Designing a minibinder against a fungal deaminase

The starting design is a 91-residue minibinder set against 2-iminobutanoate/2-iminopropanoate deaminase from the fungal group leotiomyceta. All structures and binding effects described here are computational predictions, and none has been measured.

The target sequence, which may be one domain of the protein: MASKKEAVSTKKAPAPLPQFSQAVKYNGMVYCSGNIGLNPEAMRLVEGGPTAEARQAISNLKAILNEAGTDLANVVKMNIFITTMDDFGAINEAYDEFFNSVEPKPVRERVLPSVGACES

The starting binder: SSIEMTLKKEDDPDDDKVKKITLTFRALNPESRLELLAGASAFGQLAPLSESVELFTDEDGDIVVILTDPKLKKGEPFRFIGISNVARLPN

Predicted complex (target, then binder):
């Protein structure tokens, strides 16, 4: 059990490309694929701006975690991939709605495109 | 930082549109690689942003996402918000 990957699939989150899984369970952990603010039924980005997109993305992750047999309270690390820091405040609004009552809070990592022009 | 993302934009020479966006994701340490490899399929969820999306692992082990004909004008910033996580299974 500990060394075998198990795929997680739920209709309550957007369908992945055929080559990949929504999440995998491995060694007592759940590794969720990244989600954008995609409505799982419509398969379209939700309207309403960056807070609405982040809210939907976290809701999609929540559905995947629940299908895996865990929940948001068991999240250890969140990776947030953005192209601009202008969206970060709006993302935090959505994040706080889900994690306000969660202790301890997950570790968070922000991932932005490298500014290679400065260091290249 | 445990994950590095780079973004490359190629403009269409014949009109005012961006032809291609290439995102490259690299794990900066062994622990991050498992996160990327186990959960890479979500980057394909960028498909609503373009006419086609390709997702693959290159020769260096990086995950590459190519958006062809994204709905983007030259000079317009490419914008998205993606979120992934790692959670434990409870005992």
């Amino acid at each position: 059990m500990a060394s075998k990957k198990e795929a997680v699939s739920t209709k309550k989150a957007p369908a992945p490309l055929p080559q990949f899984s929504q999440a995998v369970k491995y060694n007592g952990m759940v590794y969720c694929s990244g989600n954008i603010g995609l409505n799982p039924e419509a398969m379209r980005l939700v309207e309403g701006g960056p807070t609405a997109e982040a809210r939907q993305a976290i809701s999609n992750l929540k559905a995947i975690l629940n299908e895996a047999g865990t929940d948001l309270a068991n999240v250890v690390k969140m990776n947030i991939f953005i192209t601009t820091m202008d969206d970060f405040g709006a993302i935090n609004e959505a994040y706080d709605e889900f994690f306000n009552s969660v202790e301890p809070k997950p570790v968070r990592e922000r991932v932005l495109p490298s500014v290679g022009a400065c260091e290249s | 930082s445990s994950i590095e993302m780079t973004l490359k934009k190629e403009d269409d020479p014949d009109d005012d549109k961006v032809k291609k966006i290439t995102l490259t994701f690299r794990a900066l340490n062994p622990e991050s690689r498992l996160e990327l490899l186990a959960g890479a399929s979500a980057f394909g969820q960028l498909a609503p942003l373009s006419e086609s999306v390709e997702l693959f692992t290159d020769e260096d082990g990086d995950i590459v996402v190519i958006l062809t004909d994204p709905k983007l004008k030259k000079g317009e910033p490419f914008r998205f918000i993606g979120i992934s996580n790692v959670a434990r299974l409870p005992n």

The binder's last strand, roughly I81 to R88, threads between two stretches of the target, making backbone hydrogen bonds with V30 to N35 on one side and N74 to F81 on the other. The binder's helix lies across the target's F20, Y31 and S33, and its first strand runs beside the target's E109 to S114. Each trial makes substitutions in the running best, initially this design, and is compared with it.

With S41A and V86I, does the binder become less sticky toward the target?

Prediction: No, it becomes stickier, and both substitutions carry forward. On the last strand, I86 keeps valine's backbone bonds and its contact with the target's Y31, while the longer side chain also rests against V76 and K77. In the helix, A41 gives up serine's hydrogen bonds to the target's S21 and S33. Closer nonpolar packing may outweigh that loss, though neither substitution is tested alone.

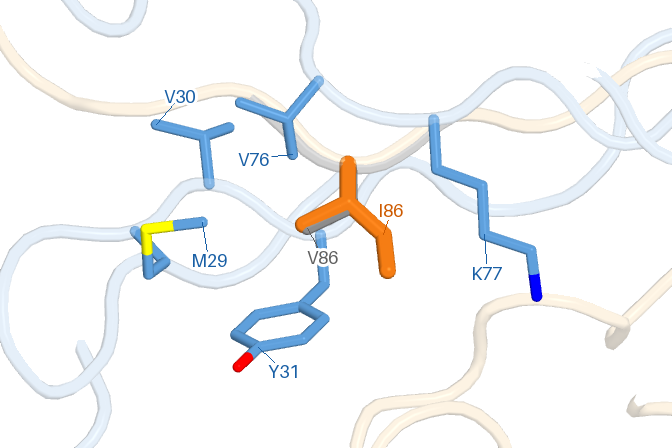
V86I near the target's Y31, V76 and K77, with the old side chain gray, the new one orange and target residues blue. Here and below, any dashes link polar atoms that lie close in one sampled model; the text follows the consensus of the predictions, so the two can differ.

Does the L34M and L89K variant gain or lose affinity compared with the running best?

Prediction: It loses affinity. In the helix, M34 meets the target's Y31 as leucine does. Just past the last strand, K89 keeps the backbone bond to the target's G28 and the contact with K25, but no longer covers G28 and V30. That lost packing is a possible cause.

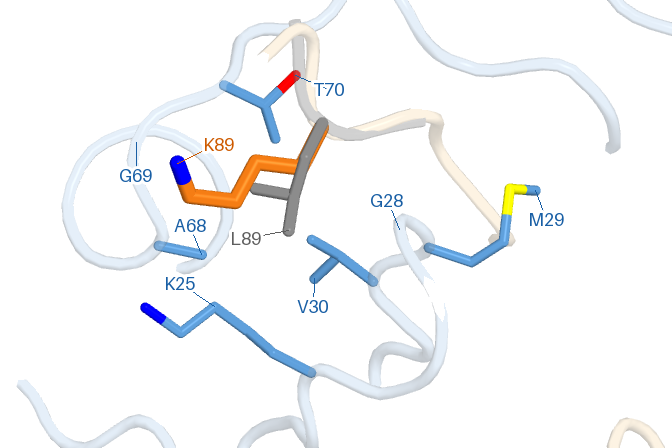
L89K beside the target's K25, G28 and V30.

Are L36A and N85L likely to be harmful to binding?

Prediction: No, they are likely to be highly beneficial, and this becomes the running best. Helix position 36 has no lasting target contact before or after. Position 85 keeps its backbone bond to the target's C32 and still faces L61, V75 and M78. Leucine plausibly suits this greasy pocket better than asparagine, whose polar amide is costly to bury, although an indirect effect of L36A cannot be excluded.

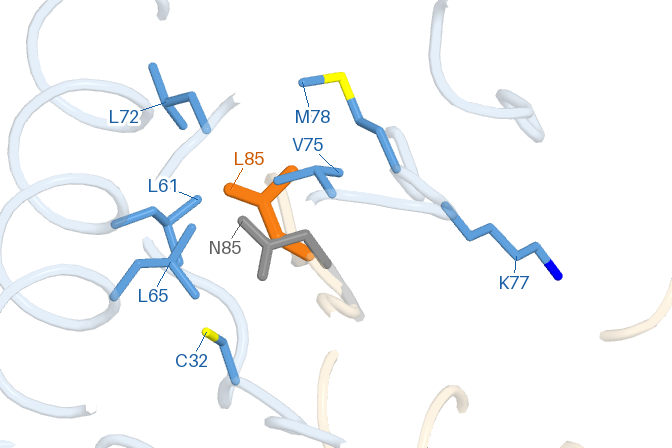
N85L among the target's C32, L61, V75 and M78.

Should the combination of A42P and L85A be avoided?

Prediction: Yes, binding drops sharply. A85 still touches the target's V75 but falls short of L61 and M78, probably leaving a cavity. P42 loses the backbone hydrogen bond to the target's G34 and the contact with N35. Proline has no backbone NH to donate and tends to disturb a helix, so either substitution could be costly.

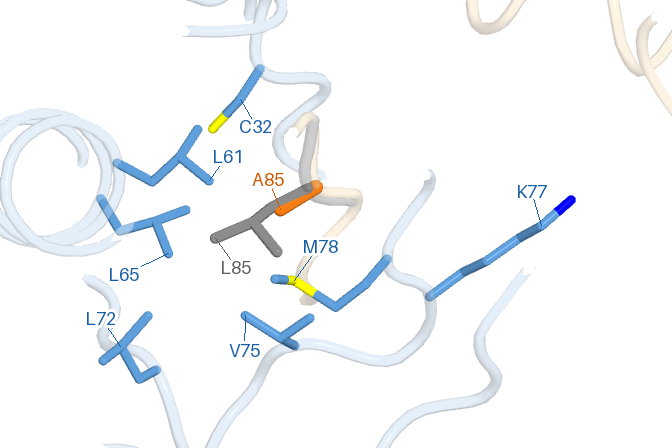
L85A with the target's L61, V75 and M78.

Is the E4R and K8G variant worse at binding than the running best?

Prediction: No, they are comparable, and the running best stays. On the first strand, E4 hydrogen bonds to the target's S114, whereas R4 only grazes it. Neither lysine nor glycine at position 8 engages the target consistently. The side-chain bond at position 4 appears dispensable.

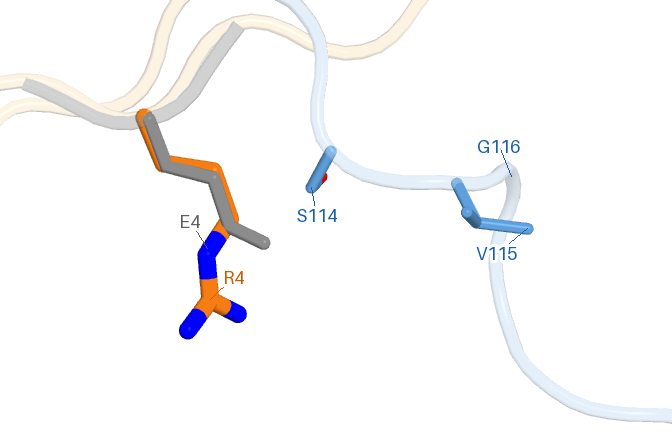
E4R beside the target's S114, V115 and G116.

With G39K and A41S, does the binder become less sticky?

Prediction: Yes, much less sticky. Helix residue G39 only brushes the target's F81. Lysine there reaches N79 and brings its positive charge near the target's K77, which likely repels it, and the binder's E35 loses its hydrogen bond to N79. S41 keeps alanine's contact with the target's F20 but loses the one with S33.

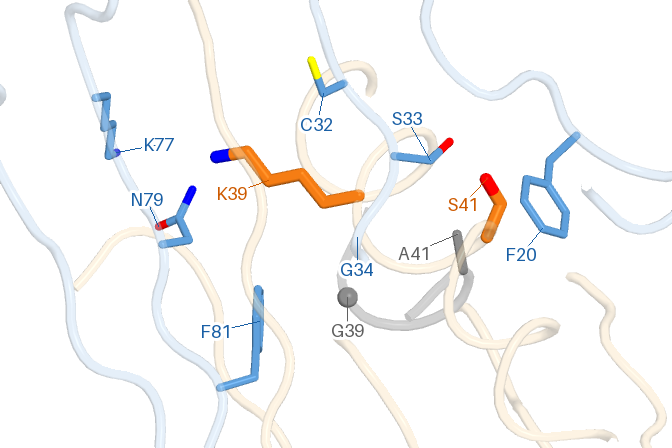
A41S and G39K near the target's F20, S33, K77 and N79.

Does the F25Y and A42R variant gain or lose affinity?

Prediction: It loses a great deal of affinity. On the second strand, Y25 lies against the target's F81 as phenylalanine does. R42 adds a hydrogen bond to the backbone of the target's P14 and a contact with F20, while the binder's L37 loses F20 and M5 loses F81. The bulky arginine may displace the helix, or tyrosine's hydroxyl may be awkward to bury.

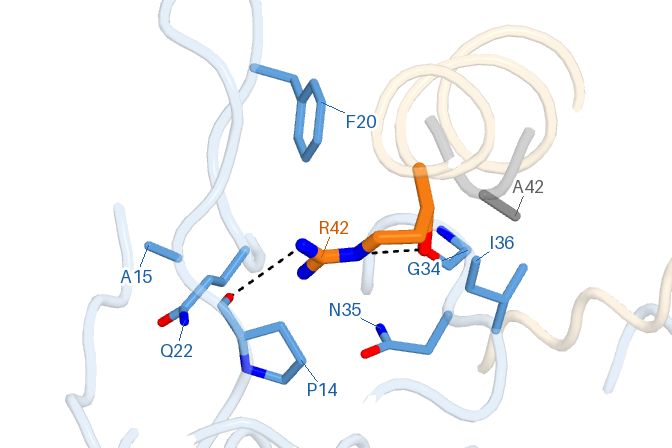
A42R among the target's P14, F20, G34 and N35.

Are A38K and F80L likely to be harmful to binding?

Prediction: Yes, likely very harmful. In the loop before the last strand, L80 keeps the bonds to the target's T83 and the contact with I36, but loses phenylalanine's contact with F81. In the helix, K38 extends beyond alanine's contacts to the target's Y31 and C32 and hydrogen bonds to S33. Lost aromatic packing and a charge crowded into a tight space are both plausible costs.

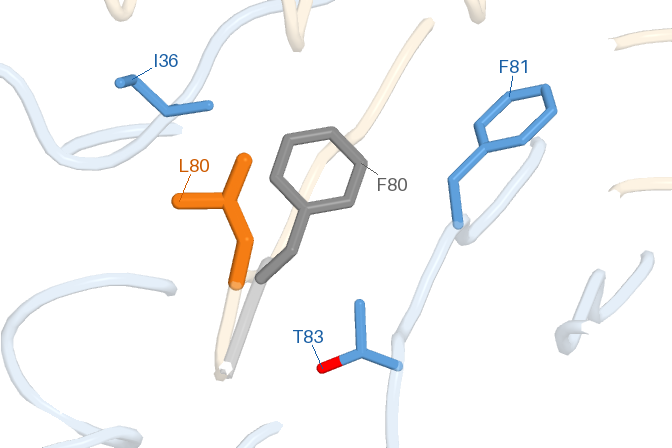
F80L with the target's I36, F81 and T83.

Should L85M together with A87I be avoided?

Prediction: Not necessarily; the pair is neutral, and is not carried forward. M85 reaches further into the pocket, adding the target's I58, L72 and F99 while losing M78. I87 adds V30 and N74 to alanine's contacts with L65 and V75. Meanwhile the binder's R88 loses hydrogen bonds to the target's T70 and N74, which may cancel any benefit from the extra packing.

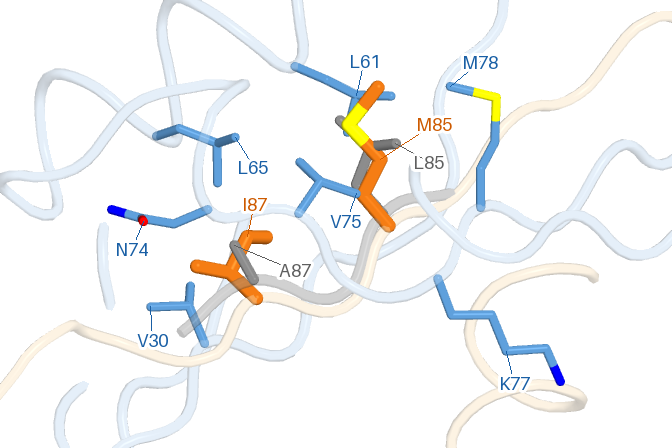
L85M and A87I near the target's V30, L61, L65, N74 and V75.

Is the S2V and L34A variant worse at binding than the running best?

Prediction: No, the two are comparable, so the running best is unchanged. Near the N-terminus, V2 keeps the backbone hydrogen bond to the target's E109 but lacks serine's side-chain bond. A34 is too short to reach the target's Y31. Neither lost contact seems essential.

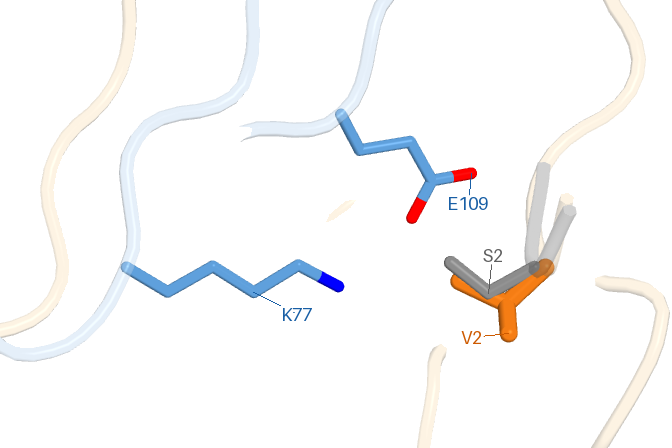
S2V near the target's K77 and E109.

With G82V and I83M, does the binder become less sticky?

Prediction: Yes, less sticky. Both strand positions keep their backbone bonds. V82 adds a side chain against the target's G34 and F81, and M83 trades isoleucine's contact with L61 for one with I80. The binder's A41 loses the target's S33, and A42 and Q45 lose packing against N35, suggesting that the new bulk nudges the helix aside.

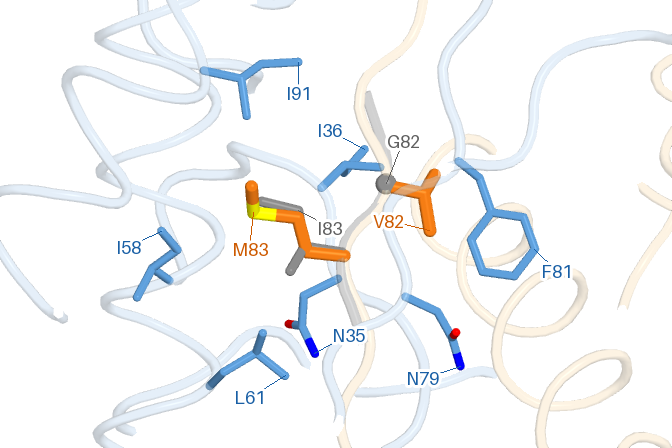
I83M and G82V among the target's N35, I58, L61 and F81.

Does the S1P and A41M variant gain or lose affinity?

Prediction: It loses affinity. Position 1 only skims the target's E109 either way, and M41 touches the same F20 and S33 as alanine. These contacts do not explain the drop. However, the binder's L37 loses the target's F20 and V53 loses L17, so methionine may be pushing that target loop away.

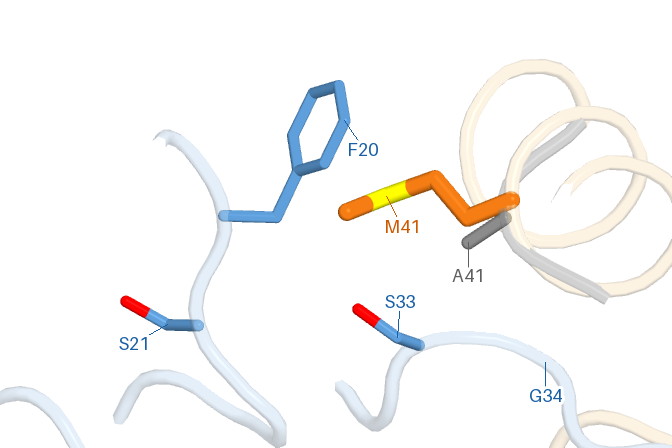
A41M beside the target's F20 and S33.

Are G39S and L85I likely to be harmful to binding?

Prediction: Yes, likely to be strongly harmful. S39 presses against the target's F81, which glycine hardly meets. I85 retains leucine's contacts and adds the target's C32 and L65, so lost pocket contacts are not the explanation. Position 39 may have no room for a side chain, as the lysine variant also suggests, or isoleucine's branch near the backbone may fit the pocket poorly.

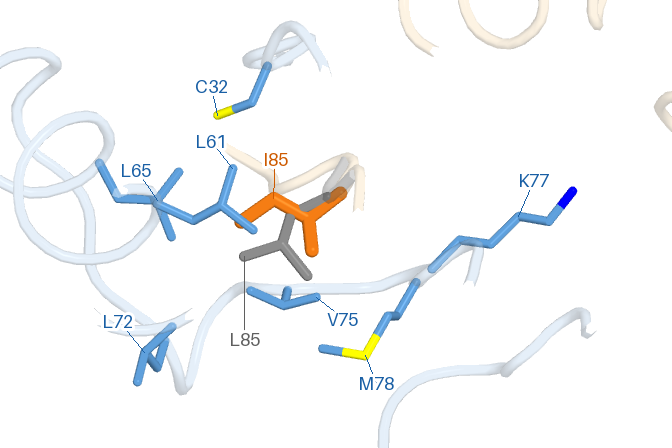
L85I among the target's C32, L61, L65, V75 and M78.

Should M5H together with K8Y be avoided?

Prediction: Yes, binding drops. On the first strand, M5 lies across the target's F81, V111, L112 and P113. H5 keeps V111 and P113 but loses the rest, along with some hydrogen bonding to S114. Y8 makes only glancing contact with the target's C118. A polar, rigid histidine probably covers this nonpolar patch less well than flexible methionine.

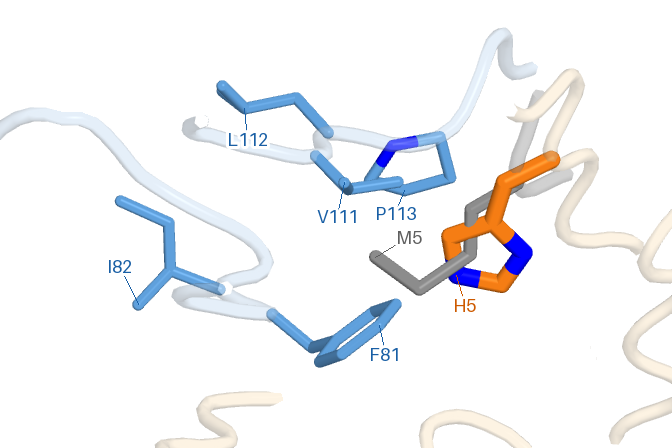
M5H near the target's F81, V111, L112 and P113.

Is the S2R and A42M variant worse at binding than the running best?

Prediction: Yes, it is worse. R2 loses serine's side-chain bond to the target's E109 and places a positive charge near K77. Valine at this position also lacks that bond without an apparent penalty, so repulsion is the likelier concern. M42 reaches the target's F81 but gives up alanine's backbone bond to G34 and its contact with N35, which could matter too.

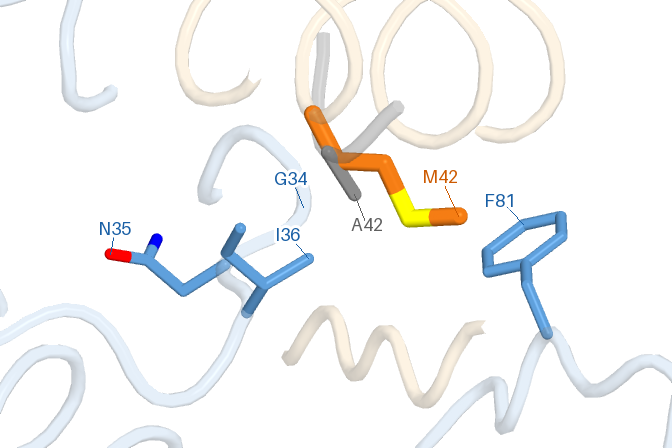
A42M with the target's G34, N35 and F81.

With R79W and I81Y, does the binder become less sticky?

Prediction: Yes, far less sticky. In the loop, W79 rests against the target's G49, P50 and D87 but cannot form arginine's salt bridge with D87. At the start of the last strand, Y81 hydrogen bonds to the backbone of the target's P50, E53 and A54, while the binder's I83 loses contact with A54. The missing charge pair and the bulk of two aromatic rings may both contribute.

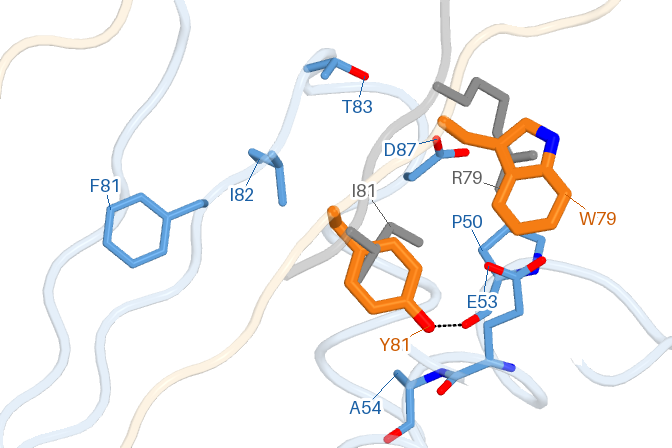
I81Y and R79W near the target's P50, E53, A54 and D87.

Does the L34F and L89R variant gain or lose affinity?

Prediction: Neither; affinity is about conserved, and the running best stays. F34 has little of leucine's contact with the target's Y31. R89 puts a positive charge near the target's K25 but, unlike the earlier lysine, preserves the packing against G28 and V30. Covering that patch may matter more than charge here.

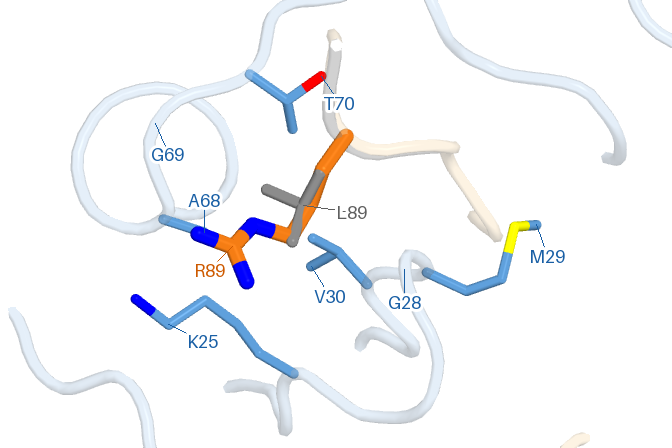
L89R beside the target's K25, G28 and V30.

The best design overall comes from the third trial and carries L36A, S41A, N85L and V86I. Its modelled interface is a confident one, and it is predicted to bind far better than the start.

Its sequence: SSIEMTLKKEDDPDDDKVKKITLTFRALNPESRLEALAGAAAFGQLAPLSESVELFTDEDGDIVVILTDPKLKKGEPFRFIGISLIARLPN

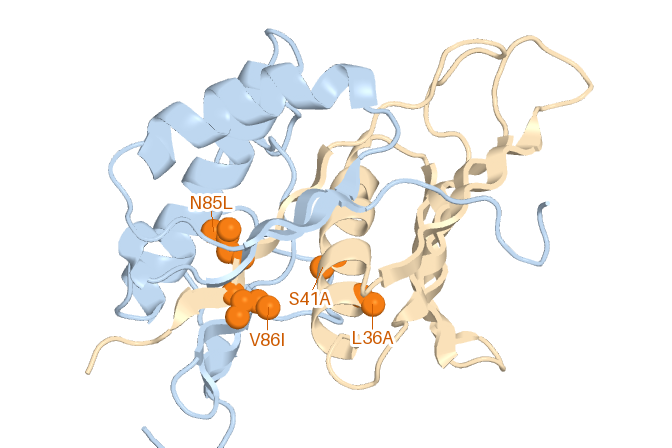
The whole final complex, with the target pale blue, the binder pale orange and side chains that differ from the start as orange spheres.

Since substitutions come in pairs, preferences at single positions remain inferences. The predictions favor a binder strand that hydrogen bonds to the target on both sides and presents well-fitted nonpolar side chains: I81 against the target's P50 and I91, I83 against I58 and L61, and I86 against Y31, V76 and K77. Position 85 appears to need leucine or methionine for the pocket around the target's L61 and V75, while variants with alanine or isoleucine there fare much worse.

The predictions also favor small residues where the binder lies close to the target, namely A38, G39, A41 and A42 in the helix and G82 in the strand. They support keeping binder M5 and F80 against the target's F81, R79 paired with the target's D87, and a residue at 89 that covers the target's G28 and V30. Binder positions 4 and 34 look more forgiving. The features to avoid, by these predictions, are bulk or proline on the helix's contact face, large aromatics at 79 and 81, and positive charge near the target's K77.